The starting design was a 73-residue minibinder that laid two helices against its target, a DUF1937 domain-containing protein.

Target sequence: MSFVYLAIPYTSQLEDEAEAKAERDARMVEFWKAAAFLIDRGDHVVSPMTLEPALVAVPDMPYRWEHWKEYSIKMIGISSKLVVLQLPGWSTSRGVIGEMHAAGEAGIEIEFLTLQTVATWLSTREIEA

Starting binder sequence: GPENEKDDLGIEPAERKEFDRKSLDIIRWLIAAAKTASPETRASLIAAVKLLGGNFSDERLIQIVKELLAEVQ

Folding the sequences together gives this model.
Amino acid sequence: MSFVYLAIPYTSQLEDEAEAKAERDARMVEFWKAAAFLIDRGDHVVSPMTLEPALVAVPDMPYRWEHWKEYSIKMIGISSKLVVLQLPGWSTSRGVIGEMHAAGEAGIEIEFLTLQTVATWLSTREIEA
Amino acid sequence: GPENEKDDLGIEPAERKEFDRKSLDIIRWLIAAAKTASPETRASLIAAVKLLGGNFSDERLIQIVKELLAEVQ
């Protein structure tokens, strides 16, 4: 098994905070489904997004891109592949593009993963239960 | 100069040139990968390049992306 960095868009561009939170929550649900898909494929998944519950649960945490960027660069540095989950908004996400920049600089492969691939995989597992 | 989200990407004006350069480097790499990829992988890479290229506002960069896409379509 190799380390695989899983990237998603997270920050919402929606002005209403309740809608922005709902979008971030929905993105995390898709993150966990995609992580499970990659684990089943034989990958060890790394991502700063596994820390999201800690960062949002603690009041007044500094939530700046520079902090996420440093985590991302370190985790990409131990990875052999960056997987971009193609959630709506991924191509205009500062975080995702920054992670792709780091992967290119580290010379690691970038794979694009669709929601359809993950959903199809998940449906076959639900049948096998 | 905004706090962090004055545009879709949140890139400070002073950082835009370097950000665009790195983005173009990624696009060139994806195009090179597409040239030797399976048809399914090539289609996926081309779609990603089109979306990433949509972030450029500099007309020269927009034209470069169009020319790169023409090499693989």

Every structure and every change in binding described here was computed, not measured.

On the binder's first helix, Phe19, Lys22, Ser23 and Ile26 gathered around the target's helical His101, while Trp29 and Leu30 reached the target strand running from Glu109 to Phe112. On the second helix, Leu45, Ala48, Leu51 and Leu52 covered a hydrophobic patch that included the target's Trp90 and Phe112, and Asn55 hydrogen-bonded to the backbone of target Ser91. The binder's N-terminal loop lay against target Thr92 and Arg94. Each trial made one substitution in the baseline, meaning the best design up to that point.

The first trial, D8E, lengthened an acidic residue in the binder's loop that only grazed target Gln13 and Thr92. In summary, D8E was predicted to be a neutral change. Glu8 made a backbone hydrogen bond with target Gln13, but a bond from a loop at the rim was apparently worth little, and the baseline stayed as it was.

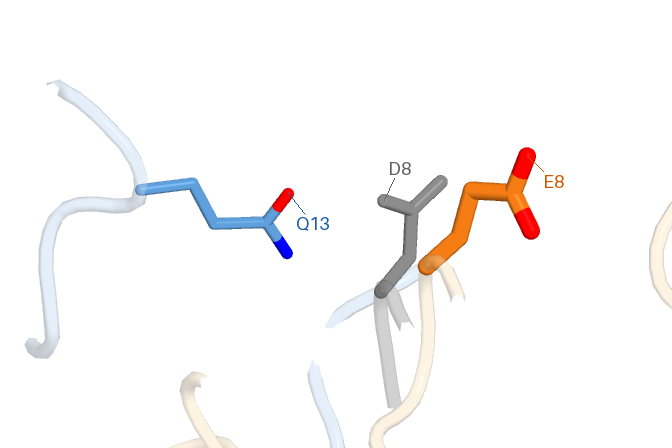
D8E near target Gln13, with the old side chain in gray, the new one in orange and the target in blue. Throughout, dashed lines are the polar contacts of just the one model drawn; the text counts only contacts that most of the models share.

A48M enlarged a second-helix alanine that sat against target Trp90 and Phe112. In simulations of the complex, the A48M variant was predicted to bind less favorably than the baseline. Methionine touched the same two rings, but contacts shifted elsewhere, and binder Ile26 and Trp29 lost target His101 and Gly104, respectively. The longer side chain probably could not fit without disturbing how the binder was seated.

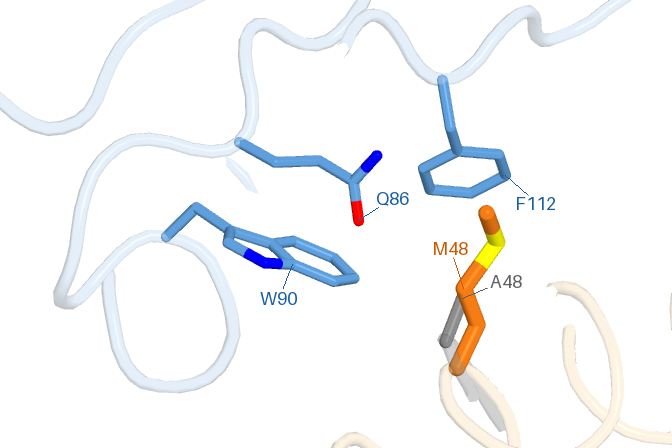
A48M with target Gln86, Trp90 and Phe112.

N55I replaced the second-helix asparagine that hydrogen-bonded to the backbone of target Ser91. The predicted outcome was a large loss of binding. Isoleucine only brushed that serine, the binder shifted, and its Ser23 lost a backbone hydrogen bond with target His101. A hydrocarbon side chain cannot form hydrogen bonds, so the substitution probably removed a polar anchor.

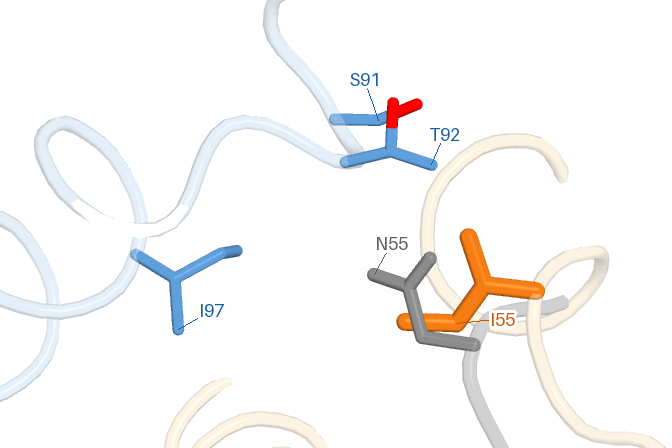
N55I with target Ser91, Thr92 and Ile97.

A48L put leucine in place of the binder alanine lying against target Trp90 and Phe112. The prediction for A48L was a severe setback. The variant could not be placed reliably on the target, so there were no new contacts to read. Taken with methionine, it suggested that a small residue at an interface does not always mark a cavity waiting to be filled.

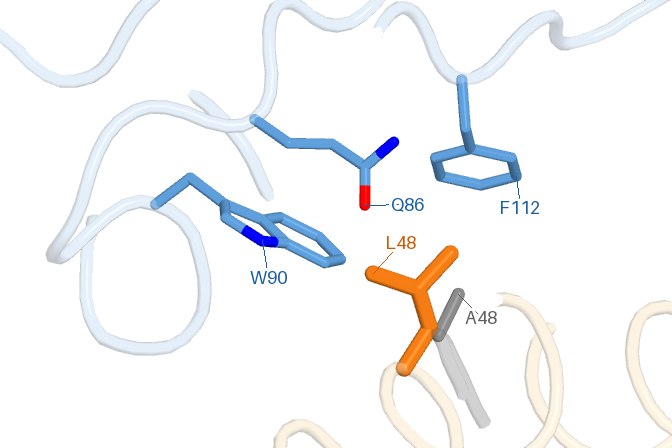
A48L with target Gln86, Trp90 and Phe112.

I26M changed a first-helix residue that nestled against target Met100, His101 and Ile110. In complex with the target, the variant was modelled to bind far less favorably than the baseline. Methionine kept target Met100 and Ile110 but lost His101, and binder Trp29 came away from target Gly104. Although both side chains are hydrophobic, the branched isoleucine probably filled this space better than a flexible, linear chain.

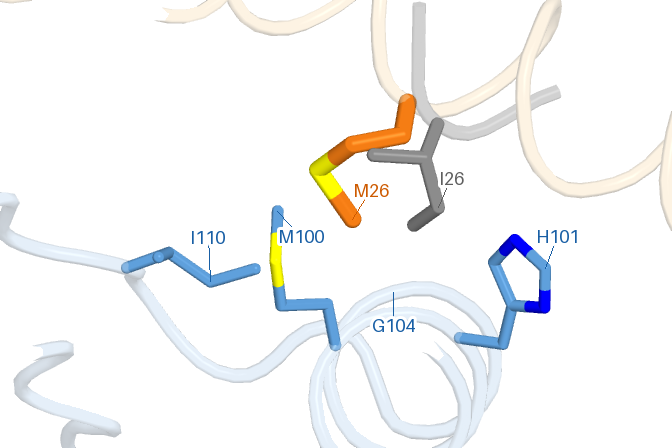
I26M among target Met100, His101, Gly104 and Ile110.

T41R altered a second-helix threonine that had no lasting contact with the target. The computed outcome was a gain in binding. Arg41 formed a salt bridge with target Glu109 and a hydrogen bond to the backbone of target Ile110. Arginine seemed to have both the length to reach this strand and the charge to complement it. T41R was carried forward in the new baseline.

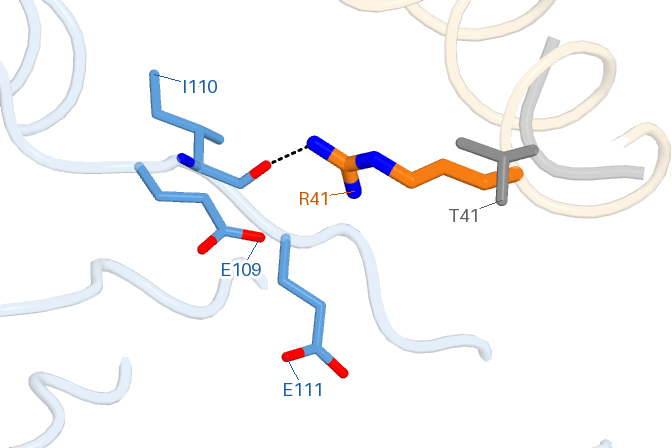
T41R beside target Glu109, Ile110 and Glu111.

N55H exchanged the binder amide that bonded to the backbone of target Ser91 for an imidazole ring. In short, N55H was a large predicted setback. Histidine kept that bond, but binder Leu52 lost target Trp90 and Ser91, and binder Arg41 lost its bond to target Ile110. Making room for the ring may have cost the rest of the helix its fit.

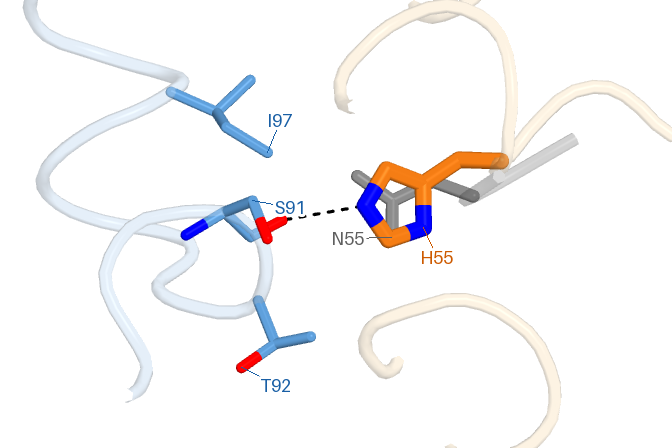
N55H with target Ser91, Thr92 and Ile97.

L30R introduced a charge on the first helix, where leucine rested on target Phe112. In simulations, the L30R variant was predicted to bind much less favorably than the baseline. Arginine lay against target Ile110 instead, and binder Arg41 lost its hydrogen bond to that residue. A charged group was probably a poor match for this hydrophobic spot, and it may also have disturbed the other arginine.

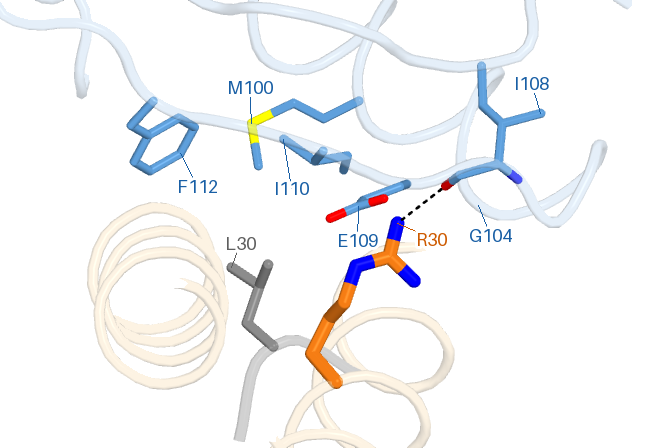
L30R with target Met100, Gly104, Ile110 and Phe112 among the residues drawn.

E5V removed a charge from the binder's N-terminal loop, where Glu5 made no consistent contact with the target. The predicted outcome was no real change in binding. Valine found no steady partner either, which likely explained why so different a side chain mattered so little. The substitution was not kept.

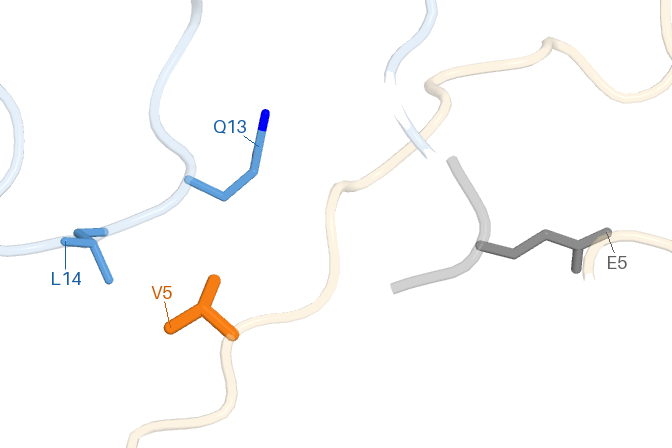
E5V near target Gln13 and Leu14, with the old binder laid onto the new pose.

K22R swapped one basic residue for another on the first helix, where lysine leaned on target His101 and formed a salt bridge with target Glu105. The prediction for K22R came out neutral. Arginine reproduced both interactions, so the two side chains appeared interchangeable here, and the baseline retained lysine.

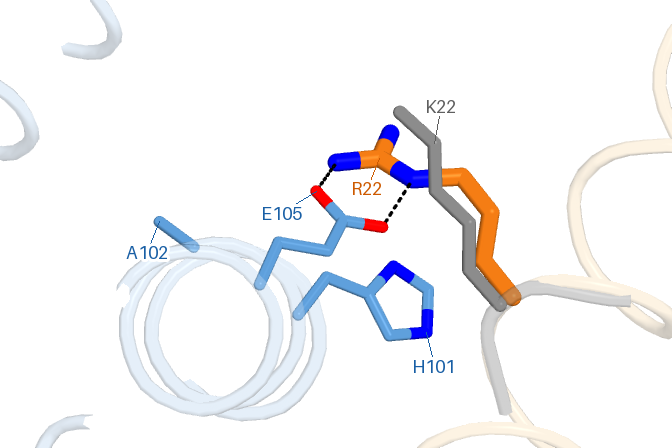
K22R with target His101, Ala102 and Glu105.

L30W placed a large aromatic residue where the binder's leucine touched target Phe112. The L30W variant was modelled to bind less favorably than the baseline. Tryptophan reached target Met100, Ile110 and Phe112, but binder Ile26 lost target Ile110 and binder Trp29 lost target Glu109. The ring seemed to win its contacts at the expense of its neighbors.

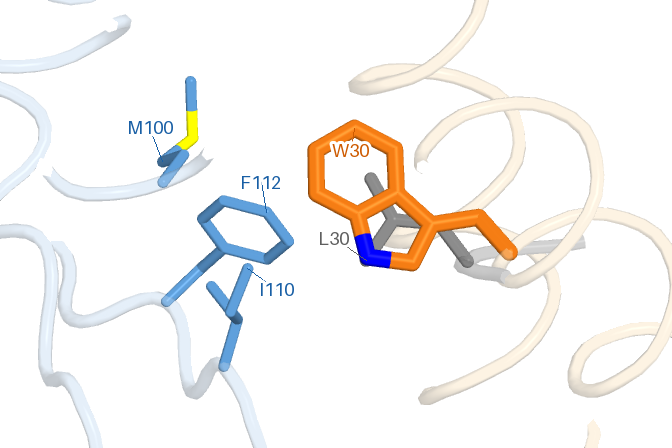
L30W against target Met100, Ile110 and Phe112.

N55D turned the binder amide that bonded to the backbone of target Ser91 into a carboxylate of similar size. The computed outcome was a loss of binding. Asp55 gave up that bond for a salt bridge with target Arg94 and contact with target Ile97, and the binder moved on the surface. Aspartate lacks asparagine's side-chain hydrogen-bond donor, and the new charge pair apparently did not make up for the rearrangement.

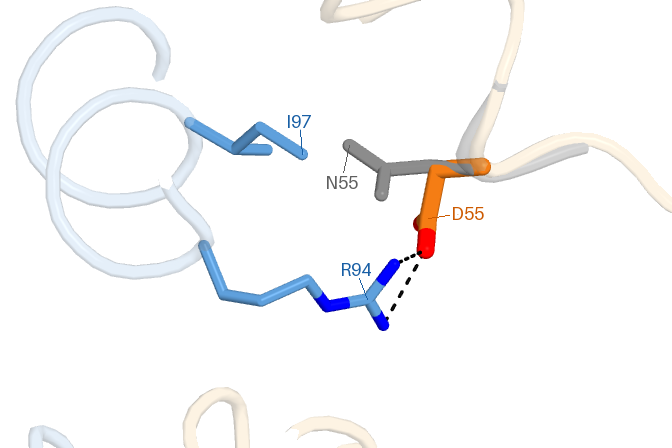
N55D with target Arg94 and Ile97, the old binder laid onto the new pose.

N55F put a phenyl ring at the same binder position, in place of the amide that held target Ser91. In summary, N55F was a major setback in the predictions. No dependable arrangement of the complex emerged, so contacts could not explain the result. Phenylalanine plausibly combined the drawbacks of histidine's bulk and isoleucine's inability to hydrogen-bond.

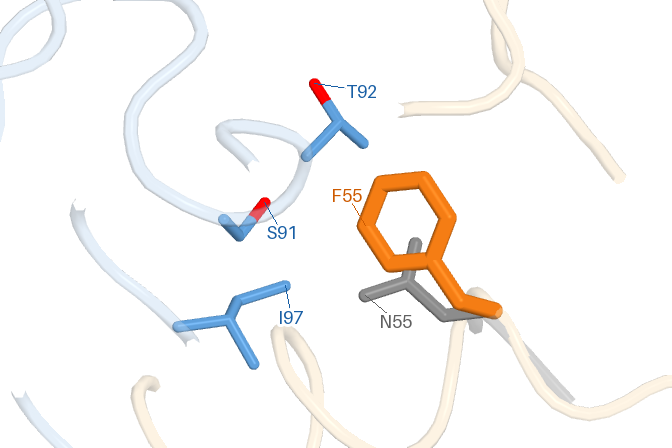
N55F with target Ser91, Thr92 and Ile97, the variant laid onto the earlier design's pose.

L30F replaced the binder leucine next to target Phe112 with a single aromatic ring. In the simulated complex, this variant was predicted to bind far less favorably than the baseline. Phe30 touched target Met100, Ile110 and Phe112, while binder Ile26 lost target Ile110 and binder Leu52 lost target Trp90 and Ser91. As with tryptophan, a rigid ring probably upset the surrounding fit, though size alone could not explain why the smaller ring fared worse.

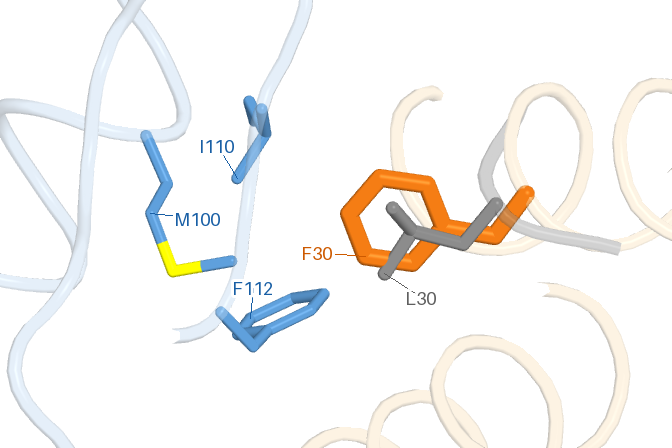
L30F against target Met100, Ile110 and Phe112.

D8T put a small, uncharged residue in the binder's loop, where Asp8 had no persistent target contact in this baseline. The outcome of D8T was essentially no change in predicted binding. Threonine made only glancing contact with target Gln13 and Thr92. As with glutamate earlier, the position seemed too peripheral to matter much, and aspartate stayed.

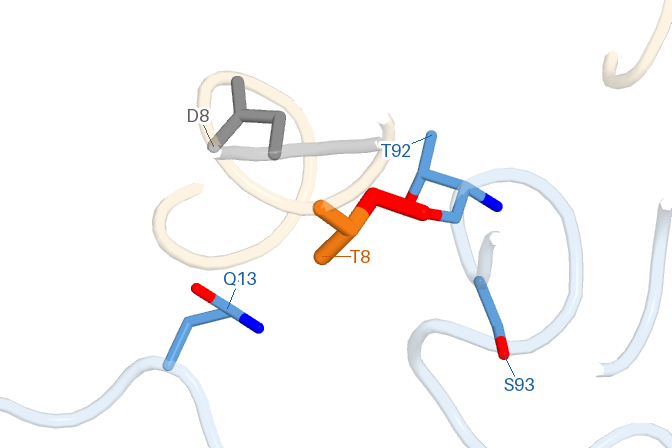
D8T near target Gln13, Thr92 and Ser93.

F19Y added a hydroxyl to a first-helix ring that lay against target Ile97 and His101. The prediction for F19Y was an improvement. Tyr19 hydrogen-bonded to the backbone of target Ser91 and touched target Thr92 and Ile97. Nearby, binder Asp25 gained a hydrogen bond to target His101, while binder Ser23 lost its backbone bond to that histidine and binder Lys22 lost its salt bridge with target Glu105. The hydroxyl probably supplied a polar anchor while the ring kept some hydrophobic contact, although the surrounding adjustments may also have contributed. F19Y joined T41R in the baseline.

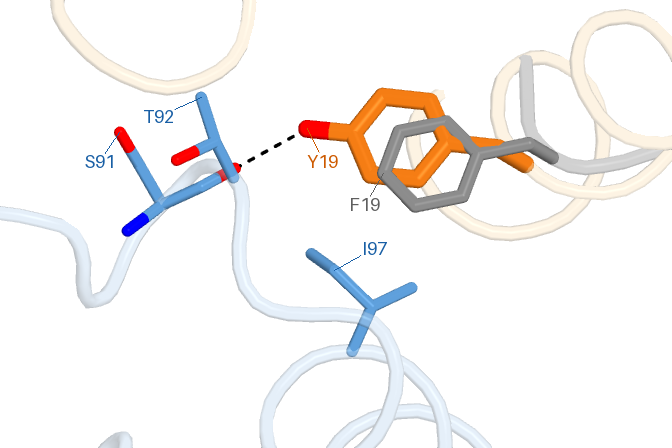
F19Y with target Ser91, Thr92 and Ile97, the old binder laid onto the new pose.

L51E placed an acid on the second helix, where leucine rested against target Trp90. In simulations, the L51E variant was predicted to bind more favorably than the baseline. Glu51 lay against both Trp90 and Ser91 of the target and hydrogen-bonded to each, although binder Gly10 lost its backbone bond with target Arg94. Glutamate likely suited this partly polar loop because its carbon stem preserved contact while its tip accepted hydrogen bonds. L51E was carried forward.

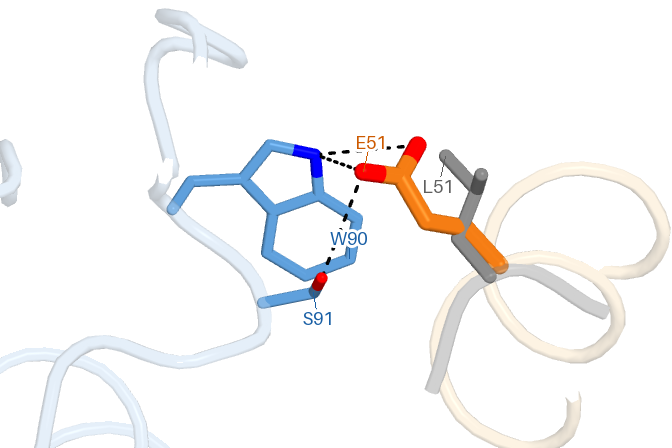
L51E beside target Trp90 and Ser91.

K22H shortened the first-helix lysine, which by then lay against target Ile97 and His101. The computed outcome was no appreciable change in binding. His22 kept only the contact with target His101. With the salt bridge already gone from this baseline, there was perhaps little to lose by giving up lysine's charge. The substitution was not adopted.

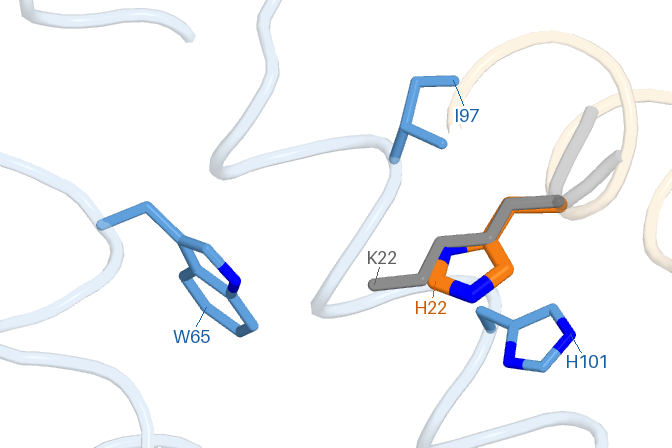
K22H with target Trp65, Ile97 and His101.

The best design overall carried T41R, F19Y and L51E. It was predicted to bind far more favorably than the starting design, and its interface was modelled with confidence.

Final binder sequence: GPENEKDDLGIEPAERKEYDRKSLDIIRWLIAAAKTASPERRASLIAAVKELGGNFSDERLIQIVKELLAEVQ

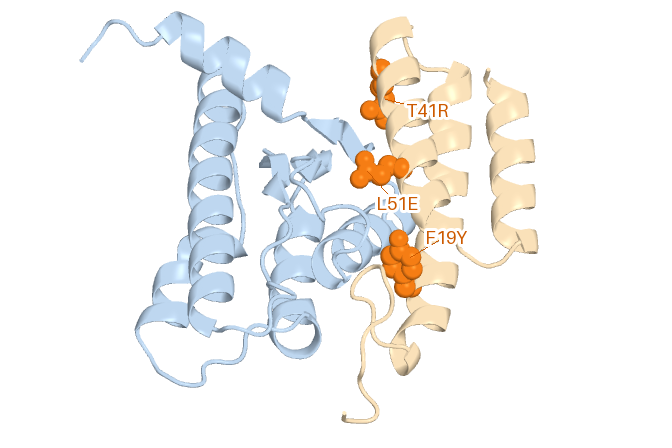
The whole final complex, with the target in pale blue, the binder in pale orange and the side chains that differ from the start as orange spheres.

Taken together, the predictions favored a closely fitted hydrophobic center over the target's Trp90, Met100, Ile110 and Phe112. Among the residues tried, that meant a branched isoleucine at binder position 26, leucine at 30 and a small alanine at 48. Binder Trp29, Leu45 and Leu52 also lined the interface but were never varied. Binder positions 5, 8 and 22 tolerated their substitutions without predicted benefit.

Around that center, the predictions favored polar side chains able to reach a specific partner. Arginine at binder position 41 engaged the target strand at Glu109 and Ile110, while tyrosine at 19, glutamate at 51 and asparagine at 55 converged with hydrogen bonds on the target loop at Trp90 and Ser91. What the predictions disfavored was extra bulk at binder position 48, methionine at 26, an aromatic ring or a positive charge at 30, and a hydrophobic, bulkier or acidic replacement for the amide at 55, even when the new side chain itself touched more of the target.